A binder for this site on a Streptomyces STAS domain-containing protein faces a mixed surface: helices bearing hydrophobic side chains lie beside loops with exposed backbone and acidic groups. Burying hydrophobic atoms is generally favorable, but polar groups that lose their water need new partners.

Target sequence: MHSFPDHTFSLATSTDSAGDVSITITGDLDYDTSDELLATAERQLERRPAPRHLRLDCARLAGCDSAGLSILLMIRRRADVTGTRLHLDNRPAALERVLGITGTLAHFTDAPAPERPAPEQPAPGQP

Starting nanobody (VHH), numbered sequentially rather than by an antibody scheme: EVQLVESGGGVVQPGGSLRLSCAASGFTFSDHSMSWVRQAPGKGPEWVSSILVILDTTLYADSVKGRFTISRDNSKNTLYLQMNSLRPEDTALYYCARDLDLMKAVLGEILVYHSSQGTLVTVSS

The two are predicted to dock like this:
Amino acid sequence: MHSFPDHTFSLATSTDSAGDVSITITGDLDYDTSDELLATAERQLERRPAPRHLRLDCARLAGCDSAGLSILLMIRRRADVTGTRLHLDNRPAALERVLGITGTLAHFTDAPAPERPAPEQPAPGQP
Amino acid sequence: EVQLVESGGGVVQPGGSLRLSCAASGFTFSDHSMSWVRQAPGKGPEWVSSILVILDTTLYADSVKGRFTISRDNSKNTLYLQMNSLRPEDTALYYCARDLDLMKAVLGEILVYHSSQGTLVTVSS
């Protein structure tokens, strides 16, 4: 489906038998594509029960601009709210270096797996 | 068309301060992450700092943390870099970039997508 070389962005979501979610990112994570990743991750984090682990598979990530980095940090914060551990798997060397020089690597590697909150009931009409 | 115009550079002694500005036009400024990049004589481009749209997060290279502060004023379409405790190694041409591709930047492939002349900062004793 998204087979155009080098400029096609796509996401593929899978769930394992334990309920853990993996999202495979292909292409550039940038201003034009970051909202799609955020929306996809939020749908997974809003599951009941929330996944214990959300994995972003970065093996095919080709680029990441400042908007892309913003979205990764936002996804980490949203995962914290649900008690979900975020992982950036298969990080390319360039992404490793970005996370290192920007001082953001710890946001994706050092956080302990928090106990998952068990919300009683959401309020009616909540967006 | 996208335009970015840097200003505020100059000659200062070590330990001094400068405030750089980047006036932006031709796009919705508040929708975009902005970065400062510098290039010292004879060296490749070096990422300095970014201010991200989501979470309003500021990020800094280790070499400038604690000394430089990035900020933006969306009502004036202007990006700033407050530079304190300047050192000779901060001498460089400074320019701003919209939506800098950070992965390409660390590979030495900082591509100037917008017309920009930069502003020269010289720190000399």

Every structure here is computed, and every statement about binding rests on a predicted interface score rather than a measurement. Residues belong to the binder unless marked as the target's.

## Round 1: positions 33, 55 and 101

The first changes are S33->A, L55->G and D101->N. S33 rests against target S66, L55 covers target L73, M74 and R77, and D101 grazes target G63, C64 and D65. The variant is predicted to bind worse. It has no reliable pose, though losing leucine's hydrophobic cover is a plausible cost.

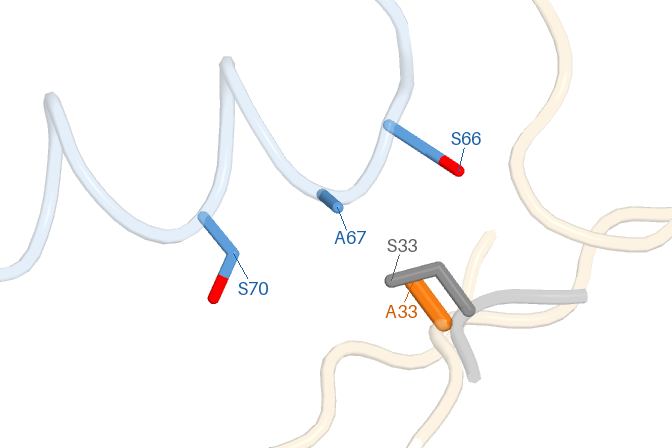
S33->A is shown near target S66, A67 and S70, with the old side chain gray, the new one orange and target residues blue. Each close-up shows one of several predicted models, with close polar atoms joined by dashes; only those that persist from model to model count as bonds in the text.

## Round 2: positions 32 and 57

H32->V replaces a ring lying against target Y31, and T57->F enlarges a residue that just reaches target L73. Predicted affinity decreases. The new contacts are uncertain, so either the lost ring or the added bulk could be responsible.

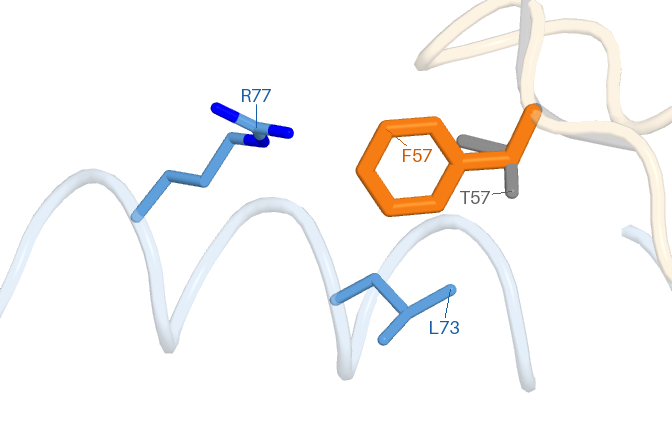
T57->F is overlaid on the working design's pose, beside target L73 and R77.

## Round 3: positions 55 and 101

L55->G again removes the side chain covering target L73, M74 and R77, now with D101->Y at the edge of target G63 to D65. This pair ranks lower and cannot be placed confidently. Suspicion falls on the glycine shared with round 1, but both rounds also replace D101.

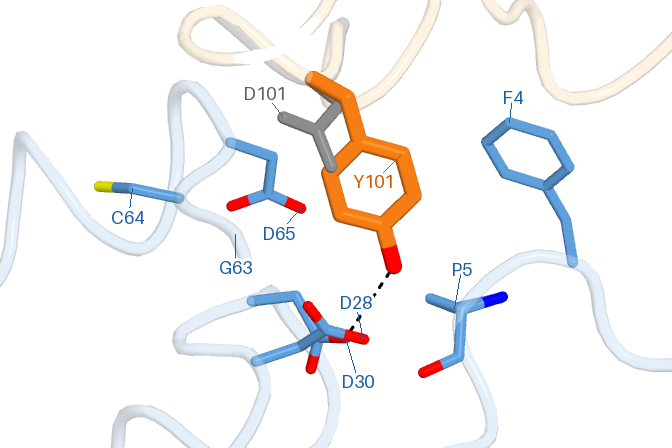
D101->Y appears with target D28, D30 and G63 to D65.

## Round 4: three leucines

L59->T, L100->Y and L102->W come together. L59 contacts target L69, T102 and T104. L100 and L102 form backbone hydrogen bonds with target S66 and C64 respectively, and L102 also touches target V98. Predicted binding is far weaker. No dependable pose emerges; the large rings may crowd the backbone pairing, while threonine offers less hydrophobic surface.

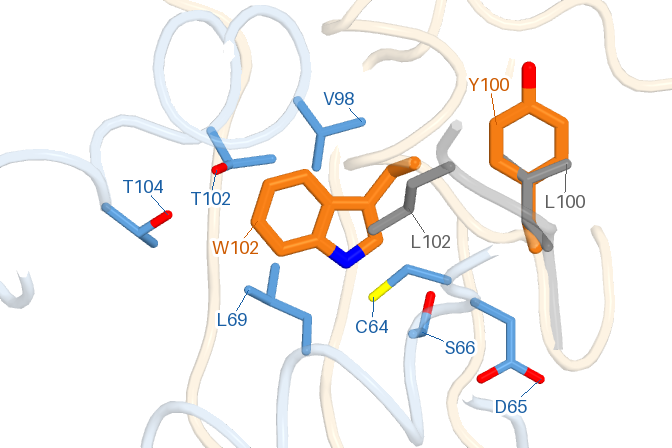
L102->W and L100->Y are overlaid on the working design's pose, near target C64, S66 and V98.

## Round 5: positions 33 and 54

S33->H puts a ring where serine meets target S66, and I54->L moves the branch of a side chain touching target S70, I71 and M74. The result is far inferior by the score. Its geometry is unresolved, but histidine may need more room than position 33 offers.

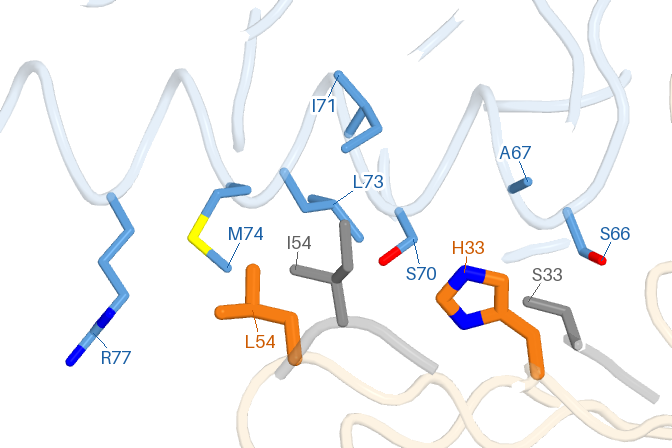
I54->L and S33->H are drawn with target S66, S70, I71 and M74.

## Round 6: positions 32, 53 and 55

This round combines H32->V, V53->I and L55->M. H32 meets target Y31, V53 brushes target S70, and L55 lies on target L73, M74 and R77. The variant ranks lower, so the starting sequence remains the working design. Without a trustworthy pose, contacts cannot explain the loss.

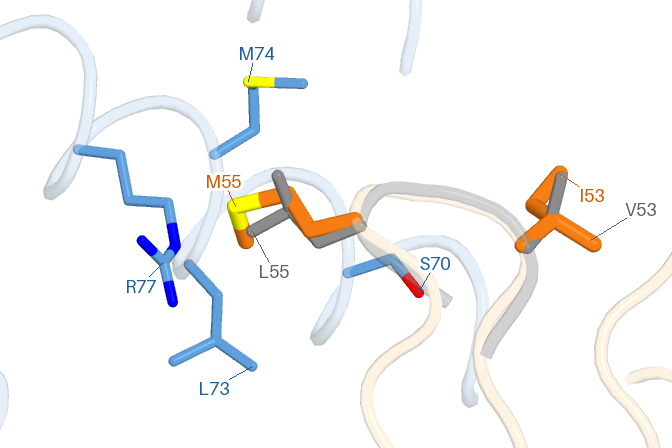
L55->M and V53->I are overlaid on the working design's pose, facing target S70, L73, M74 and R77.

## Round 7: positions 33 and 111

S33->G removes the side chain against target S66, and L111->R adds charge at a position without lasting target contact. Predicted affinity increases, and both changes enter the working design.

G33 only skims target S66, and R111 finds no steady partner. D101 now presses on target G63, near the like charge of target D28. L100 loses its backbone bond to target S66, while L59 and M103 lose contact with target T104 and V98 respectively. Glycine may let the loops settle differently, although its effect cannot be separated from arginine's.

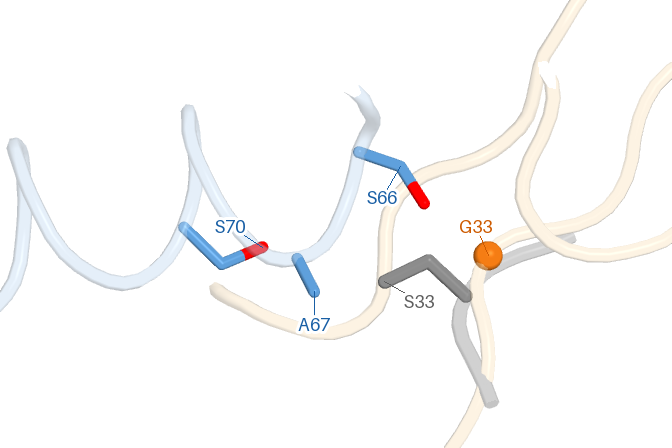
S33->G is shown beside target S66, A67 and S70.

## Round 8: positions 101 and 103

The changes are D101->M and M103->I. D101 hydrogen-bonds to the backbone of target C64, and M103 nestles among target L61 to C64, P92, A94 and L95. The variant is predicted to bind far worse and has no credible pose. Methionine cannot reproduce aspartate's hydrogen bond, and branched isoleucine may fit poorly where a long, flexible chain sat.

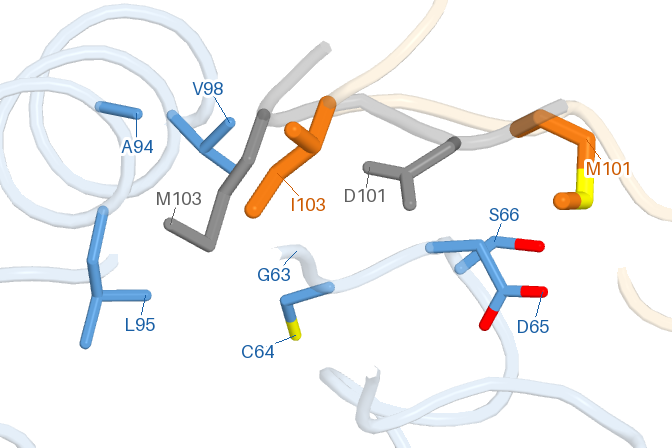
M103->I and D101->M appear with target G63 to S66, A94, L95 and V98.

## Round 9: positions 52, 99 and 102

Next come L52->F, D99->G and L102->N. L52 touches target S66 and L69, D99 sits near the like-charged target D65, and L102 contacts target D65 and V98 while pairing with the backbone of target C64. Predicted affinity decreases sharply, and the pose is uncertain. Any relief of repulsion may be outweighed by bulk at 52 or polarity at 102.

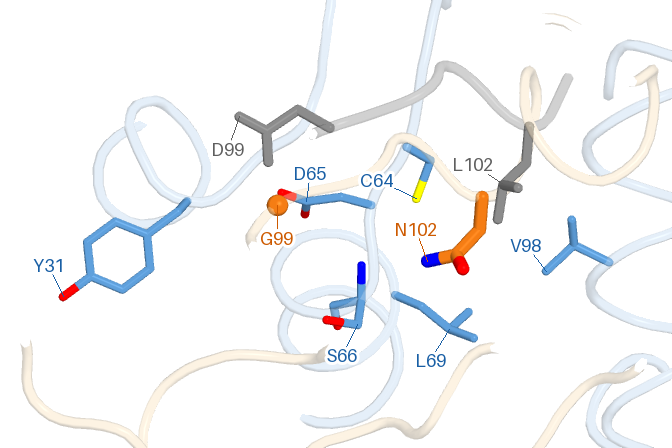
L102->N and D99->G are drawn with target Y31, C64, D65 and V98.

## Round 10: positions 56, 57 and 105

D56->G, T57->I and A105->V alter residues that have no consistent target contact in the working design. The variant is superior by the score, and all three changes are carried forward. I57 now leans on target T102, while G56 and V105 still lack steady partners. The added nonpolar contact is a likely contributor, though it is not tested alone.

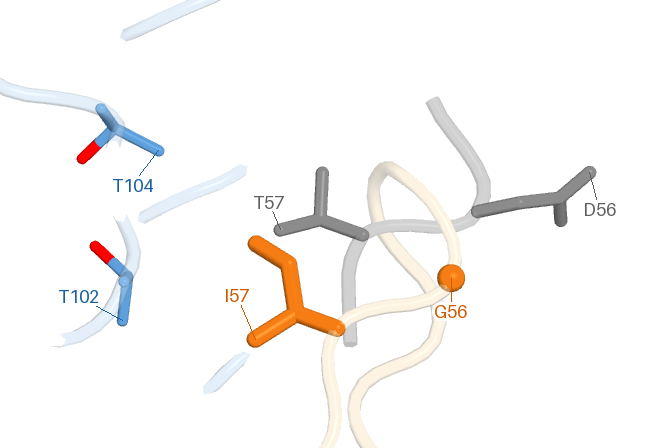
T57->I and D56->G are shown with target T102 and T104.

## Round 11: positions 32 and 101

H32->V is paired with D101->N. H32 lies against target Y31, and D101 contacts target G63 and hydrogen-bonds to the backbone of target C64. Predicted binding is much weaker. V32 loses the tyrosine contact, and N101 merely brushes the target loop, suggesting that two supports weaken at once.

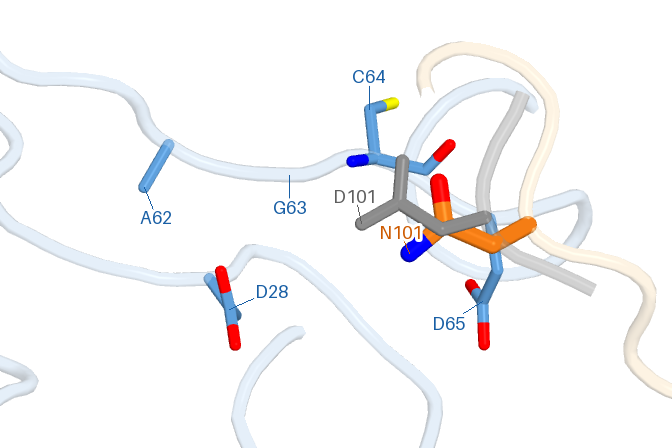
D101->N appears beside target D28 and A62 to D65.

## Round 12: positions 101 and 111

D101->N again neutralizes the residue bonded to target C64, while R111->S replaces one with no stable contact. This variant ranks lower. The pose shifts, I54 gains contact with target I71, and N101 only grazes target C64 and D65. Aspartate's hydrogen bond may be worth more than its repulsion from target D28 costs, but losing arginine could also matter.

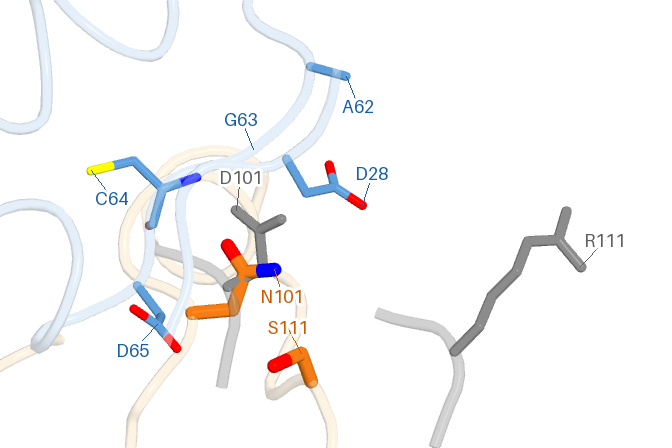
D101->N and R111->S are drawn with target D28 and A62 to D65.

## Round 13: positions 33, 107 and 111

The changes are G33->A, L107->E and R111->S. G33 skims target S66, L107 rests on target A94, and R111 has no regular partner. The variant is predicted to bind worse. A33 contacts target S66 and E107 still meets target A94, but D101 loses its bond to target C64. The extra methyl may displace the loops, and glutamate probably suits an alanine neighbor less well than leucine does.

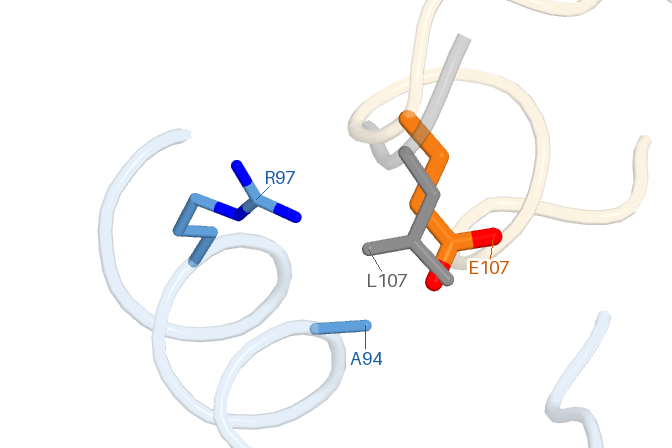
L107->E is shown near target A94 and R97.

## Round 14: positions 31 and 53

D31->E lengthens a side chain that scarcely reaches target Y31, and V53->T alters a residue with a backbone hydrogen bond to target S66. Predicted affinity decreases. E31 lies against target Y31 and hydrogen-bonds to it, but T53 lacks the bond to target S66. The new interaction apparently does not repay the loss.

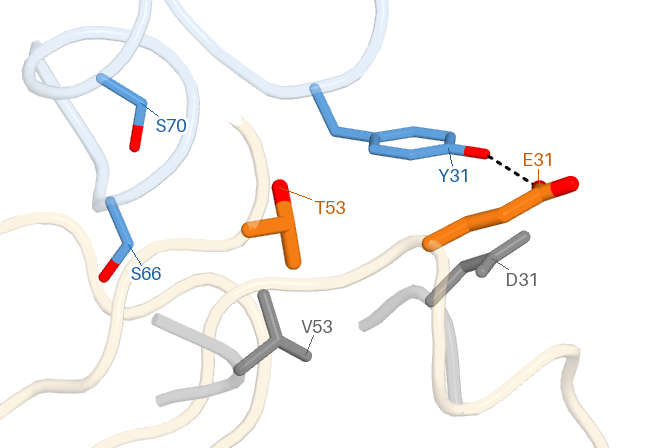
D31->E and V53->T appear with target Y31, S66 and S70.

## Round 15: positions 31, 53 and 106

D31->K, V53->Q and V106->R introduce long polar side chains. D31 brushes target Y31, the V53 backbone bonds to target S66, and V106 sits against target A94, R97 and V98. The variant ranks far lower. Q53 touches target A67 and hydrogen-bonds to target S70, but R106 holds no contact, L107 leaves target A94, and L102 loses its pairing with target C64. Arginine may be unable to occupy valine's niche, loosening the loop around it.

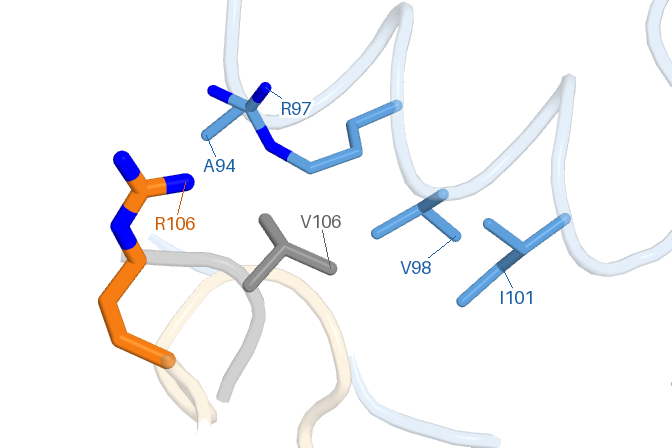
V106->R is drawn with target A94, R97, V98 and I101.

## What the target wants

The best design is the working design from round 10, carrying S33->G, D56->G, T57->I, A105->V and L111->R. It ranks far higher than the start, and its interface is predicted with moderate confidence.

Final sequence: EVQLVESGGGVVQPGGSLRLSCAASGFTFSDHGMSWVRQAPGKGPEWVSSILVILGITLYADSVKGRFTISRDNSKNTLYLQMNSLRPEDTALYYCARDLDLMKVVLGEIRVYHSSQGTLVTVSS

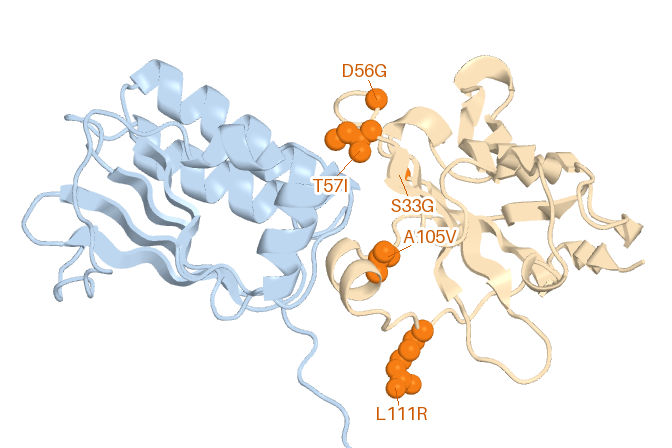
The final complex shows the target in pale blue and the binder in pale orange, with side chains that differ from the start as orange spheres.

The predictions favor a binder loop that combines hydrogen bonding with hydrophobic fit. Aspartate at 101 and the backbone of L102 engage the backbone of target C64, flexible M103 reaches between target L61 and L95, and aliphatic V106 and L107 cover the helix around target A94.

Around this core, they favor H32 against target Y31, L52 and the V53 backbone at target S66, I54 on target S70 and L73, and aliphatic I57 and L59 by target T102. Position 33 appears to suit glycine.

The predictions argue against bulk at 33, large rings at 100 and 102, charge at 106 or 107, and replacing D101 merely because another acid is nearby. Every round combines changes, so each of these preferences remains an inference.